Biochemist: The target is a response regulator from Bradyrhizobium, or possibly one domain of it.

Its sequence is: MNKLQLKVLIVEDEFFIALDAEEQVKSLGHTVVGTAVSAEQAIQLAGQERPDVVLMDIRLAGPTDGITAALEIRSRYGVEAIFVTANTDPSTLARAQSIDPVGVLQKPLTKDRLATQLARFAKKQ

The starting minibinder is: SEMKKEVRRLRRYFRHFLRLFKLKKNMIPFAKEIMREIRPIVKALAKDPEFGEELEDVVDDIDEVINEKDEPEEIKEIARKIIRKLEKMLQ

In silico complex, binder last:
Amino acid sequence: MNKLQLKVLIVEDEFFIALDAEEQVKSLGHTVVGTAVSAEQAIQLAGQERPDVVLMDIRLAGPTDGITAALEIRSRYGVEAIFVTANTDPSTLARAQSIDPVGVLQKPLTKDRLATQLARFAKKQ
Amino acid sequence: SEMKKEVRRLRRYFRHFLRLFKLKKNMIPFAKEIMREIRPIVKALAKDPEFGEELEDVVDDIDEVINEKDEPEEIKEIARKIIRKLEKMLQ
């Protein structure tokens, strides 16, 4: 096996935040297989690209949020999520954690926290 | 140079734009909003004389997307043209 290079799908509807996340993932030695701006696109790209893990914003444009998208992606493809969130009320954060995700990260993303979560996930694989 | 660092940053923006814009026609308002966010960044950089004329040409291309184009293939072609101009500045 090669050295734990992950395929990461990024799901974020804010352009510059998505770009920053992509650059951080790449700087850590991982591959970004795509960037989605909605739950529907996330589900499509997860099926097409078969990422190892999804970096998922809880709030997304459209009727379906990131928590629901993560459940669907897990159900269809067995792919888990790390949630990313800027502001959560306690009930939203509790809902995200109740589905036992890989982790929950606060925005703004820091390279160290992202590296820790991705390394822990990669080690489990 | 310092300006080449900024041109590389712009190239990353438009490459990312193209990845997002592979999606469907219903993404056109979103694509225009991204261009409106990038435009002032390019305009400010165009004030520097090193690449000012070339960067004003890029502002014109951005304006063409914002004001004149409504088909995904047209918008993607302009983004590719912008990337080619930025790559030329880096050589």

Structural biologist: The structures and binding outcomes here are all computer predictions about the interface, not measurements.

Biochemist: If Y13F and H16L are made in the binder, would you call the result a stronger or weaker binder?

Structural biologist: Weaker, by prediction. Both positions are in helix 1, where tyrosine loses its hydroxyl and a polar histidine ring becomes a branched hydrocarbon. Neither the starting design nor this variant can be placed reliably on the target, so no contact explains the drop. The starting design remains the template, the best design so far and the one that new mutations go into.

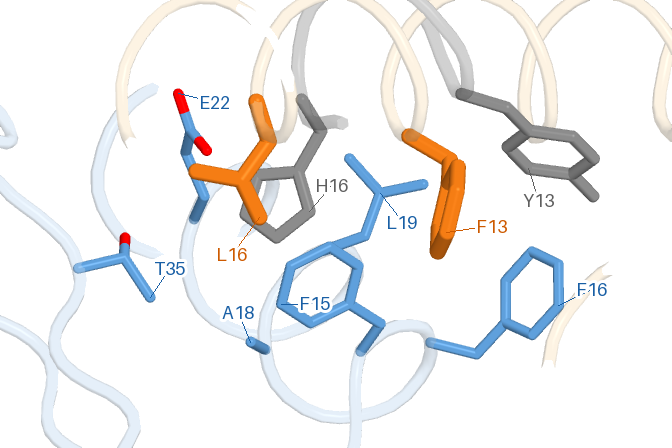
Binder mutations H16L and Y13F near target F15, F16, A18, L19, E22 and T35, with old side chains in gray, new ones in orange and target residues in blue. The close-ups each come from a single predicted structure, whose polar contacts are dashed; the text goes by what most predictions agree on, which may be fewer bonds.

Biochemist: Is binding to the target preserved in the variant with L23F and I38V?

Structural biologist: No, predicted binding is reduced. The binder gains an aromatic ring in the loop after helix 1 and loses a carbon from a side chain in helix 2. Its position on the target is uncertain before and after, and I can't separate the two effects.

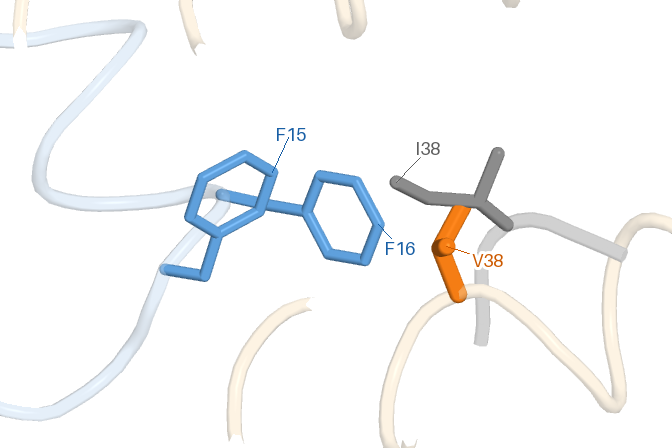
Binder mutation I38V, with target F15 and F16.

Biochemist: Is R12N together with I38A likely to strengthen binding?

Structural biologist: No, the pair is predicted to weaken it. R12N takes a positive charge off the binder's helix 1, and I38A cuts a hydrophobic side chain in helix 2 down to a methyl group. Either could matter, but there is no dependable binding geometry to tell me which.

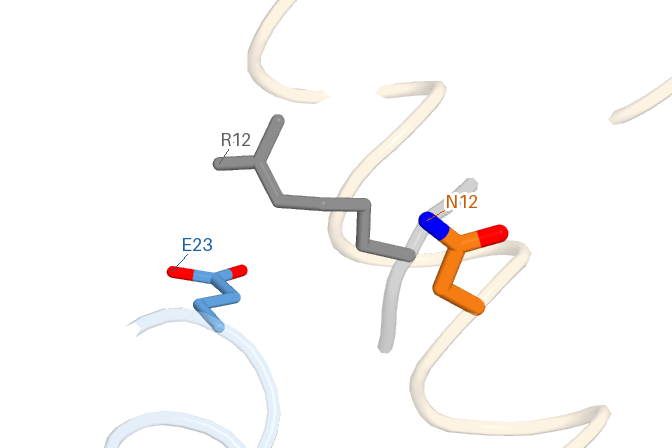
Binder mutation R12N, with target E23.

Biochemist: Does I41L leave the binder's affinity intact?

Structural biologist: No, computed affinity drops. This mutation in helix 2 comes alone, so the loss belongs to it. Leucine matches isoleucine in size but branches farther from the backbone, which suggests that shape matters here, although neither design docks clearly enough to show how.

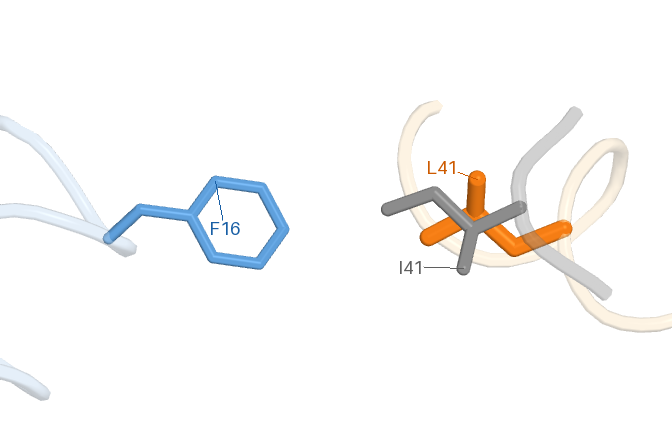
Binder mutation I41L, with target F16.

Biochemist: Should F30Y and I38V go into an affinity-maturation round?

Structural biologist: No, together they seem to undermine predicted binding. Both lie in the binder's helix 2, one adding a hydroxyl to a ring and the other shortening a hydrophobic side chain. The arrangement of the complex is still unresolved, so the cause stays open.

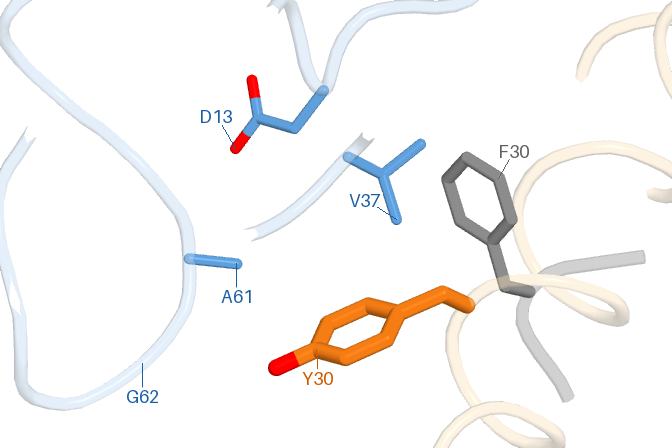
Binder mutation F30Y, with target D13, V37, A61 and G62.

Biochemist: Is the variant with Y13Q and I83V a weaker or stronger partner for the target?

Structural biologist: Weaker, it appears from the prediction. The binder trades an aromatic ring in helix 1 for a flexible amide, and a hydrophobic side chain in helix 4 shrinks. There are no trustworthy contacts to compare at either position.

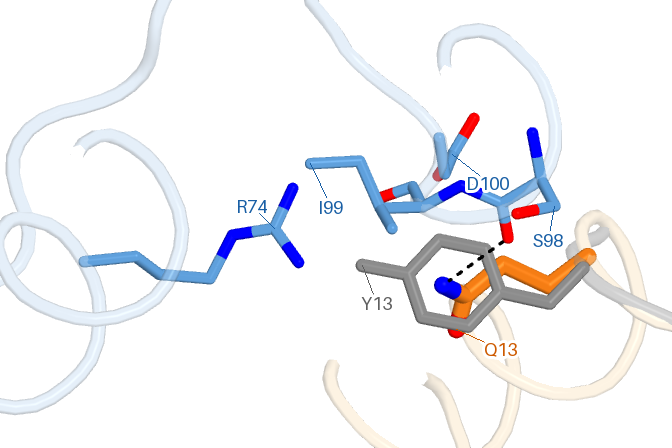
Binder mutation Y13Q, with the old binder laid onto the new pose and target R74, S98, I99 and D100 drawn.

Biochemist: Suppose R12M, R19Q and I38M are made together. Is that a stronger or weaker binder?

Structural biologist: A weaker one, as modelled. Two arginines in the binder's helix 1 become neutral, and a branched side chain in helix 2 becomes a flexible one. Losing positive charge could be costly against a target with acidic stretches, but that is only an inference, since neither design settles into a convincing pose.

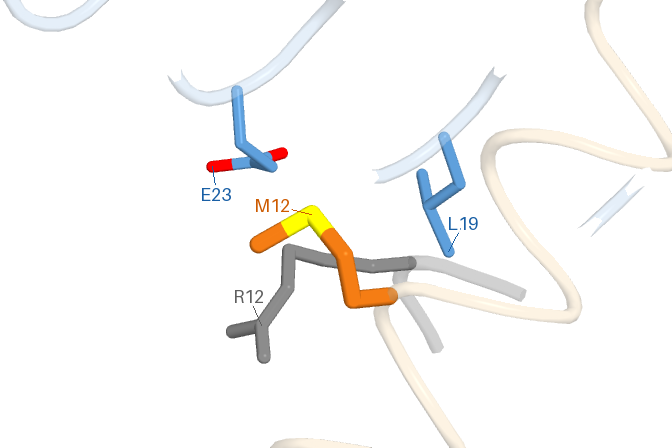
Binder mutation R12M, with target L19 and E23.

Biochemist: Is binding preserved with Y13I, I34F and E37F?

Structural biologist: No, it is expected to fall. The binder loses a ring from helix 1 and gains two in helix 2, one of them in place of a negative charge. Its placement stays uncertain despite the added hydrophobic bulk, and I can't blame any one of the three.

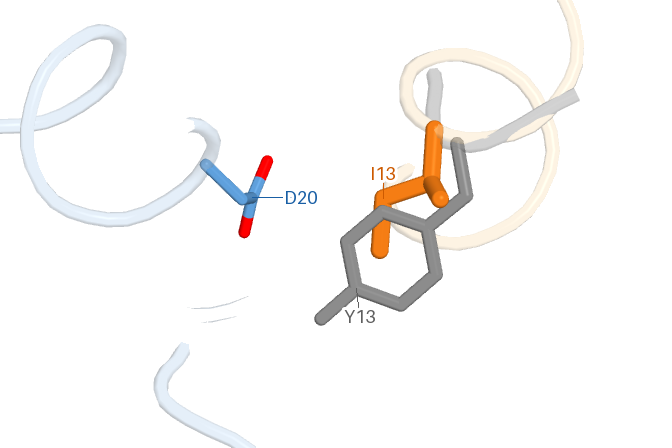
Binder mutation Y13I, with the old binder superimposed on the new pose and target D20 drawn.

Biochemist: Are Y13Q and H16L likely to strengthen binding as a pair?

Structural biologist: No, the prediction is that they weaken it. Each of these helix 1 mutations has now lost ground with two different companions, but neither appears alone, and again there is no reliable interface to inspect. The starting design is still the template.

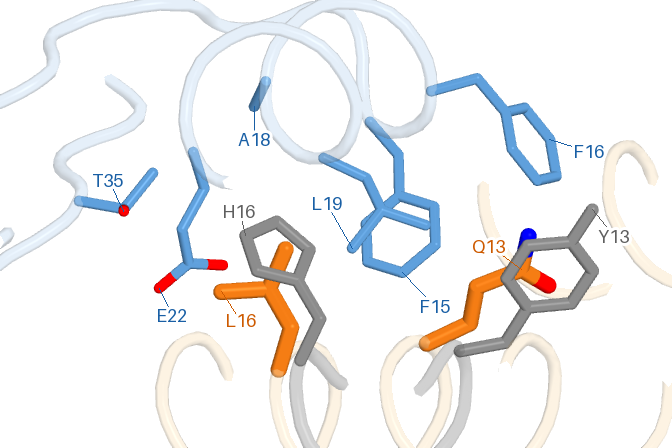
Binder mutations H16L and Y13Q, with target F15, F16, A18, L19, E22 and T35.

Biochemist: Does H16F leave the binder's affinity as it is?

Structural biologist: No, predicted affinity actually increases. Where the histidine version has no clear placement, binder F16 in helix 1 now rests against target F15, A18, L19, E22 and T35. The first three form a hydrophobic patch on a target helix, and a broad nonpolar ring plausibly covers it better than polar histidine does. The mutation comes alone, so it earns the credit, and this variant becomes the template.

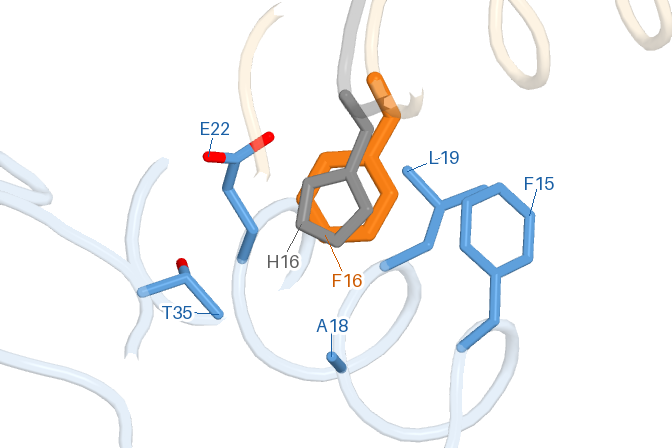
Binder mutation H16F, with target F15, A18, L19, E22 and T35.

Biochemist: Would you take K22P and L23A into affinity maturation?

Structural biologist: Yes, they give a large boost to predicted binding. In the template, neither of these binder loop residues keeps a contact with the target. The new P22 lies against target V37 and Q41, while binder A23 still makes no lasting contact. Nearby, binder K24 gains a salt bridge to target E40.

Proline restricts the backbone and offers a small nonpolar ring, so it may both shape the loop and supply packing. The alanine could help the loop too, so the credit goes to the pair. Both join H16F in the template.

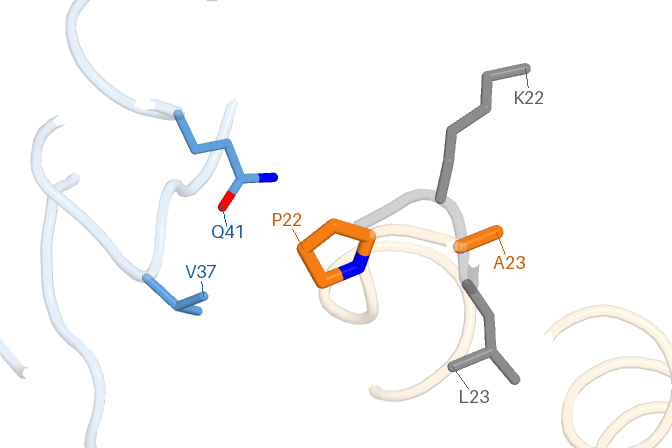
Binder mutations K22P and L23A, with target V37 and Q41.

Biochemist: Does I34P make the binder a weaker or stronger partner?

Structural biologist: A far weaker one, going by the prediction. Binder I34 sits in helix 2 and leans on target F15, and with proline there the complex loses its well-defined arrangement. Proline lacks the backbone NH that a helix uses for hydrogen bonding, so it probably distorts helix 2 as well as removing a hydrophobic contact. What suits a loop need not suit a helix.

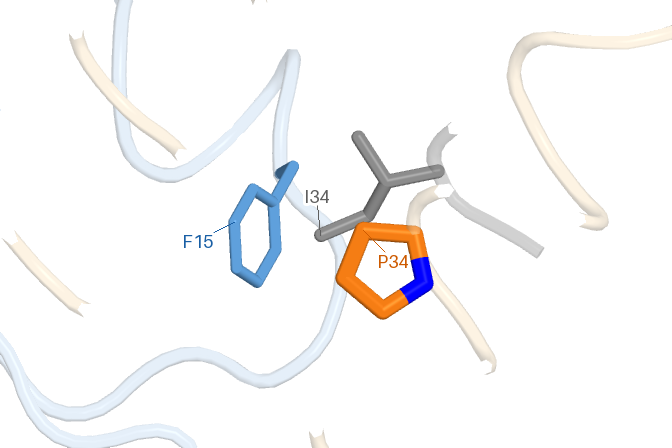
Binder mutation I34P, with target F15.

Biochemist: With F30Y and I41M, would you call the binder stronger or weaker?

Structural biologist: Weaker, as computed, although both helix 2 positions keep their partners. Binder Y30 touches target V37 as the phenylalanine does, and adds a hydrogen bond to the backbone of target D13. Binder M41, like the isoleucine, meets target F16.

The losses are in the loop, where binder P22 leaves target V37 and binder K24 loses its salt bridge to target E40. The binder may shift to accommodate one or both mutations, at a cost that the new hydrogen bond doesn't repay. Neither is kept.

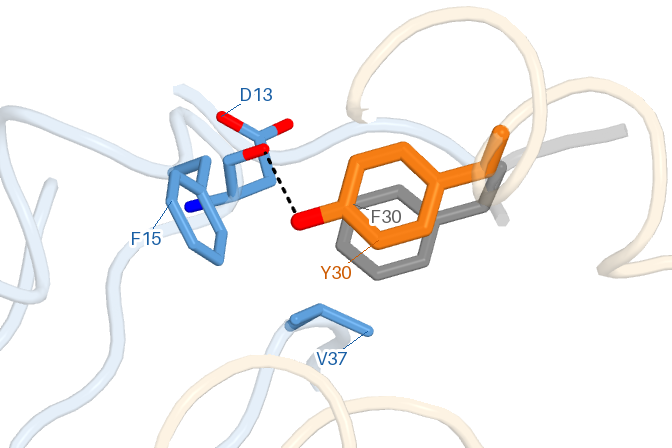
Binder mutation F30Y, with target D13, F15 and V37.

Biochemist: Is binding to the target preserved in the E37F variant?

Structural biologist: No, modelled binding is greatly reduced. Binder E37 in helix 2 only grazes target F15 and F16. The new ring does pack against target F16, but binder I41 loses its contact with that residue, and binder Y13 loses its contact with target F15. My reading is that the bulky ring displaces neighbors that already cover this patch.

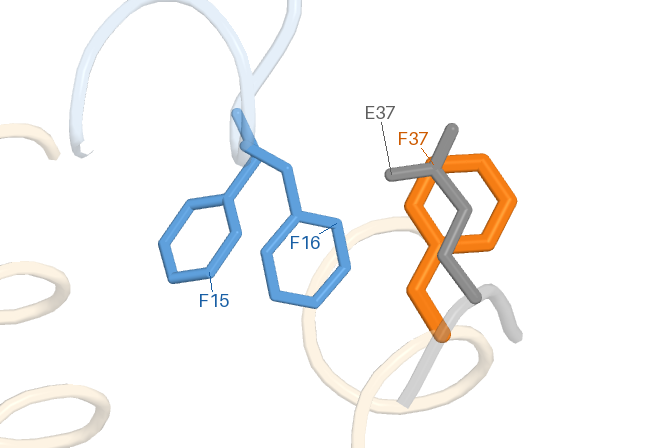
Binder mutation E37F, with target F15 and F16.

Biochemist: Is F16K in the binder likely to strengthen binding?

Structural biologist: No, it is predicted to weaken it severely. In the template, binder F16 covers target F15, A18, L19 and E22, whereas the lysine variant has no dependable pose. Lysine could in principle pair with target E22, but most of this site is nonpolar, and burying a charge there is probably expensive. That agrees with the gain from H16F.

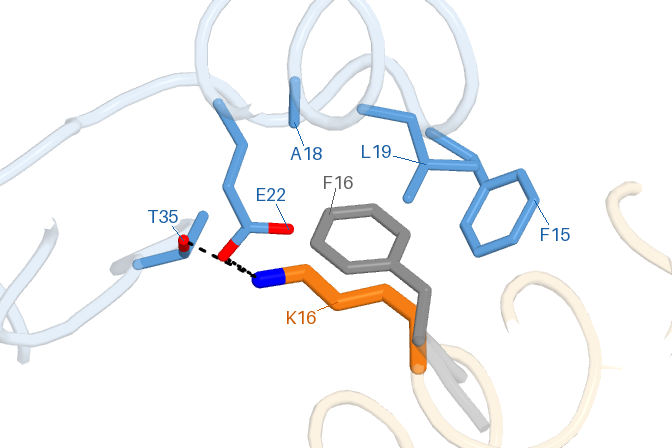
Binder mutation F16K, with target F15, A18, L19, E22 and T35.

Biochemist: Do R19N and P22T leave affinity intact?

Structural biologist: No, expected affinity drops sharply. Binder R19 in helix 1 forms a salt bridge with target E22, though it also sits near the like charge of target K26. Binder P22 rests on target V37 and Q41. Neither replacement holds a contact with the target, and the bridge from binder K24 to target E40 goes too. Any relief from repulsion seems outweighed by the lost charge pairs and loop packing, but I can't divide the damage between the mutations.

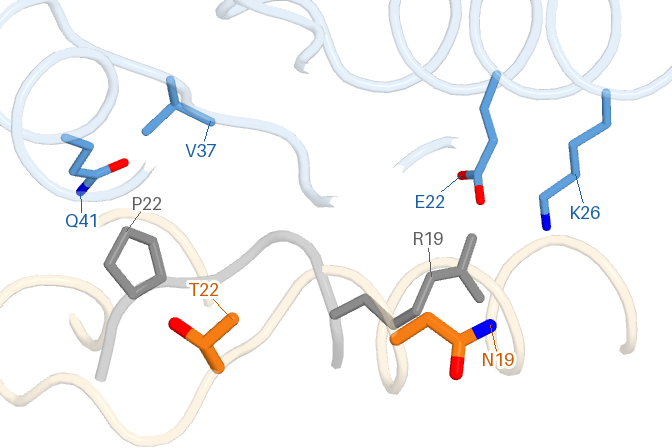
Binder mutations R19N and P22T, with target E22, K26, V37 and Q41.

Biochemist: Do R19Y and P22Q belong in an affinity-maturation round?

Structural biologist: No, they seem to undermine predicted binding badly. The same arginine bridge to target E22 and proline contacts with target V37 and Q41 are at stake, and this time the binder can't be placed with confidence. Larger replacements don't rescue these positions, which suggests that the charge, the loop's stiffness or both matter. The template keeps R19 and P22.

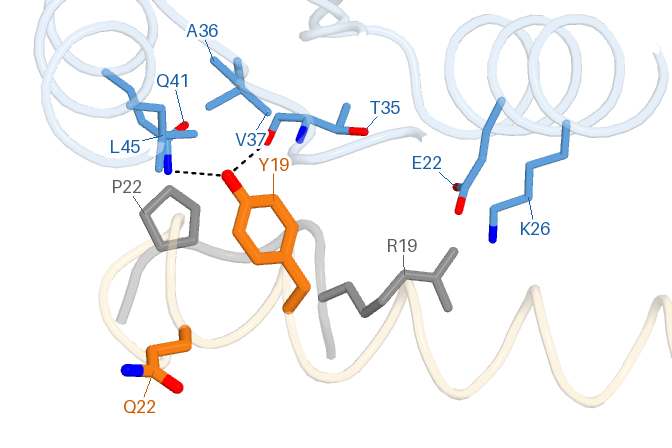
Binder mutations R19Y and P22Q, with target residues including E22, K26, V37 and Q41.

Biochemist: Is the variant with L20F and K24R a weaker or stronger partner for the target?

Structural biologist: Stronger, the prediction suggests. Binder L20 in helix 1 touches target F15, T35 and V37. Phenylalanine keeps those partners and also reaches target D13 and A18. In the binder's loop, R24 has no steady partner, so the lysine's salt bridge to target E40 is gone. The ring's wider coverage is the likelier source of the gain, although no variant isolates it. Both mutations enter the template.

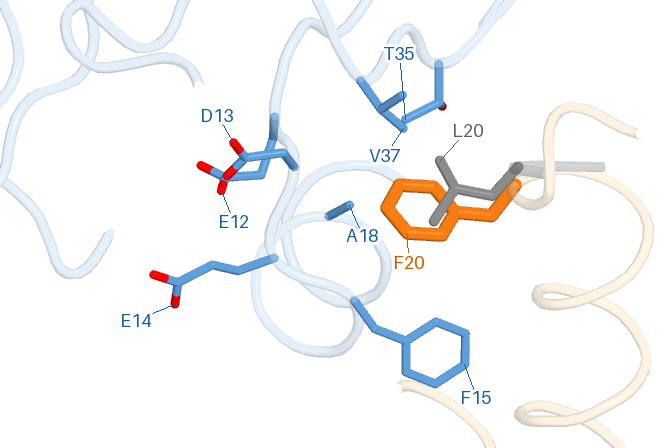
Binder mutation L20F, with target residues including D13, F15, A18, T35 and V37.

Biochemist: If Y13I, N26D and E64D are made, is the result a stronger or weaker binder?

Structural biologist: Stronger, by prediction. In helix 1, binder Y13 lies against target F16 and L19 in the current template, while the isoleucine meets target F15 and F16. Binder I38 also gains a contact with target F16. Binder positions 26 in helix 2 and 64 in helix 3 have no lasting contact with the target before or after.

The smaller side chain may let the binder close around the two target rings, though indirect effects of the aspartates can't be excluded. Y13I is also part of the losing variant with I34F and E37F, on a different template, so context seems to matter. All three mutations are kept.

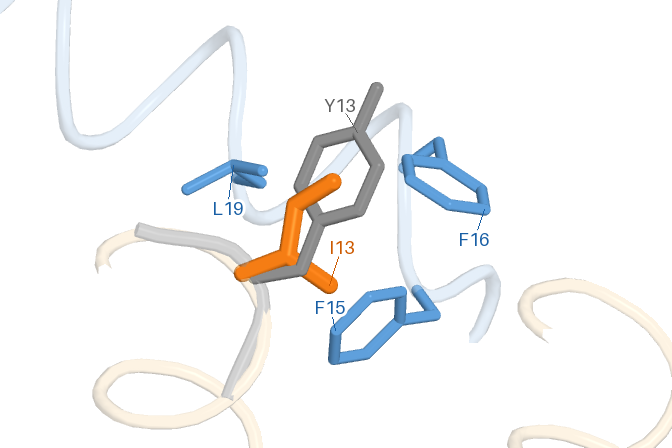
Binder mutation Y13I, with target F15, F16 and L19.

Biochemist: Which design is best overall?

Structural biologist: That one, which carries Y13I, H16F, L20F, K22P, L23A, K24R, N26D and E64D. It is predicted to bind far better than the starting design, and its modelled interface is confident.

Its sequence is: SEMKKEVRRLRRIFRFFLRFFPARKDMIPFAKEIMREIRPIVKALAKDPEFGEELEDVVDDIDDVINEKDEPEEIKEIARKIIRKLEKMLQ

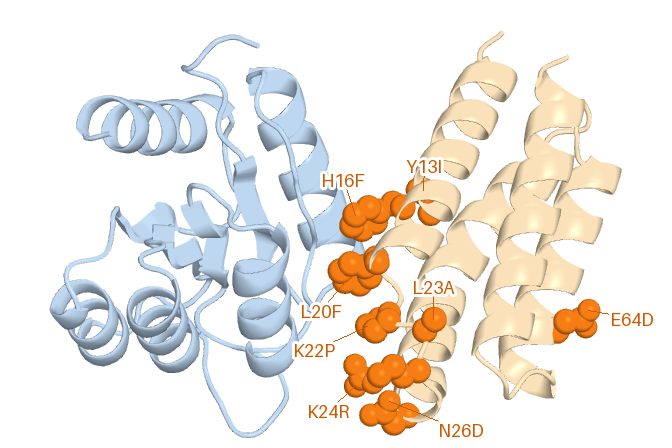
The whole final complex, with the target in pale blue, the binder in pale orange and side chains that differ from the start as orange spheres.

Biochemist: So what does this target want from a binder?

Structural biologist: The predictions favor a close hydrophobic fit around target F15 and F16, supplied by two binder helices. On helix 1 they favor phenylalanine at binder positions 16 and 20. Both rings touch target F15 and A18, with the first extending to target L19 and E22 and the second to target D13, T35 and V37. Binder F17 adds to the cover on target F15, and binder F30 meets target V37. Branched aliphatic side chains, binder I13, I34, I38 and I41, gather around the two target rings, and binder E37 also rests against target F16.

At the edge, the favored design offers positive charge, with binder R12 paired to target E23 and binder R19 to target E22. In the binder's loop, P22 with A23 is favored, perhaps for loop shape, since the proline isn't among the final design's steady contacts. The salt bridge to target E40 appears dispensable.

The predictions argue against lysine at binder position 16, proline at 34 within helix 2, a bulky ring at 37, and replacing binder R19 and P22 together. They also favor judging each new contact by what it displaces, because an added hydrogen bond or ring can cost more packing elsewhere than it supplies.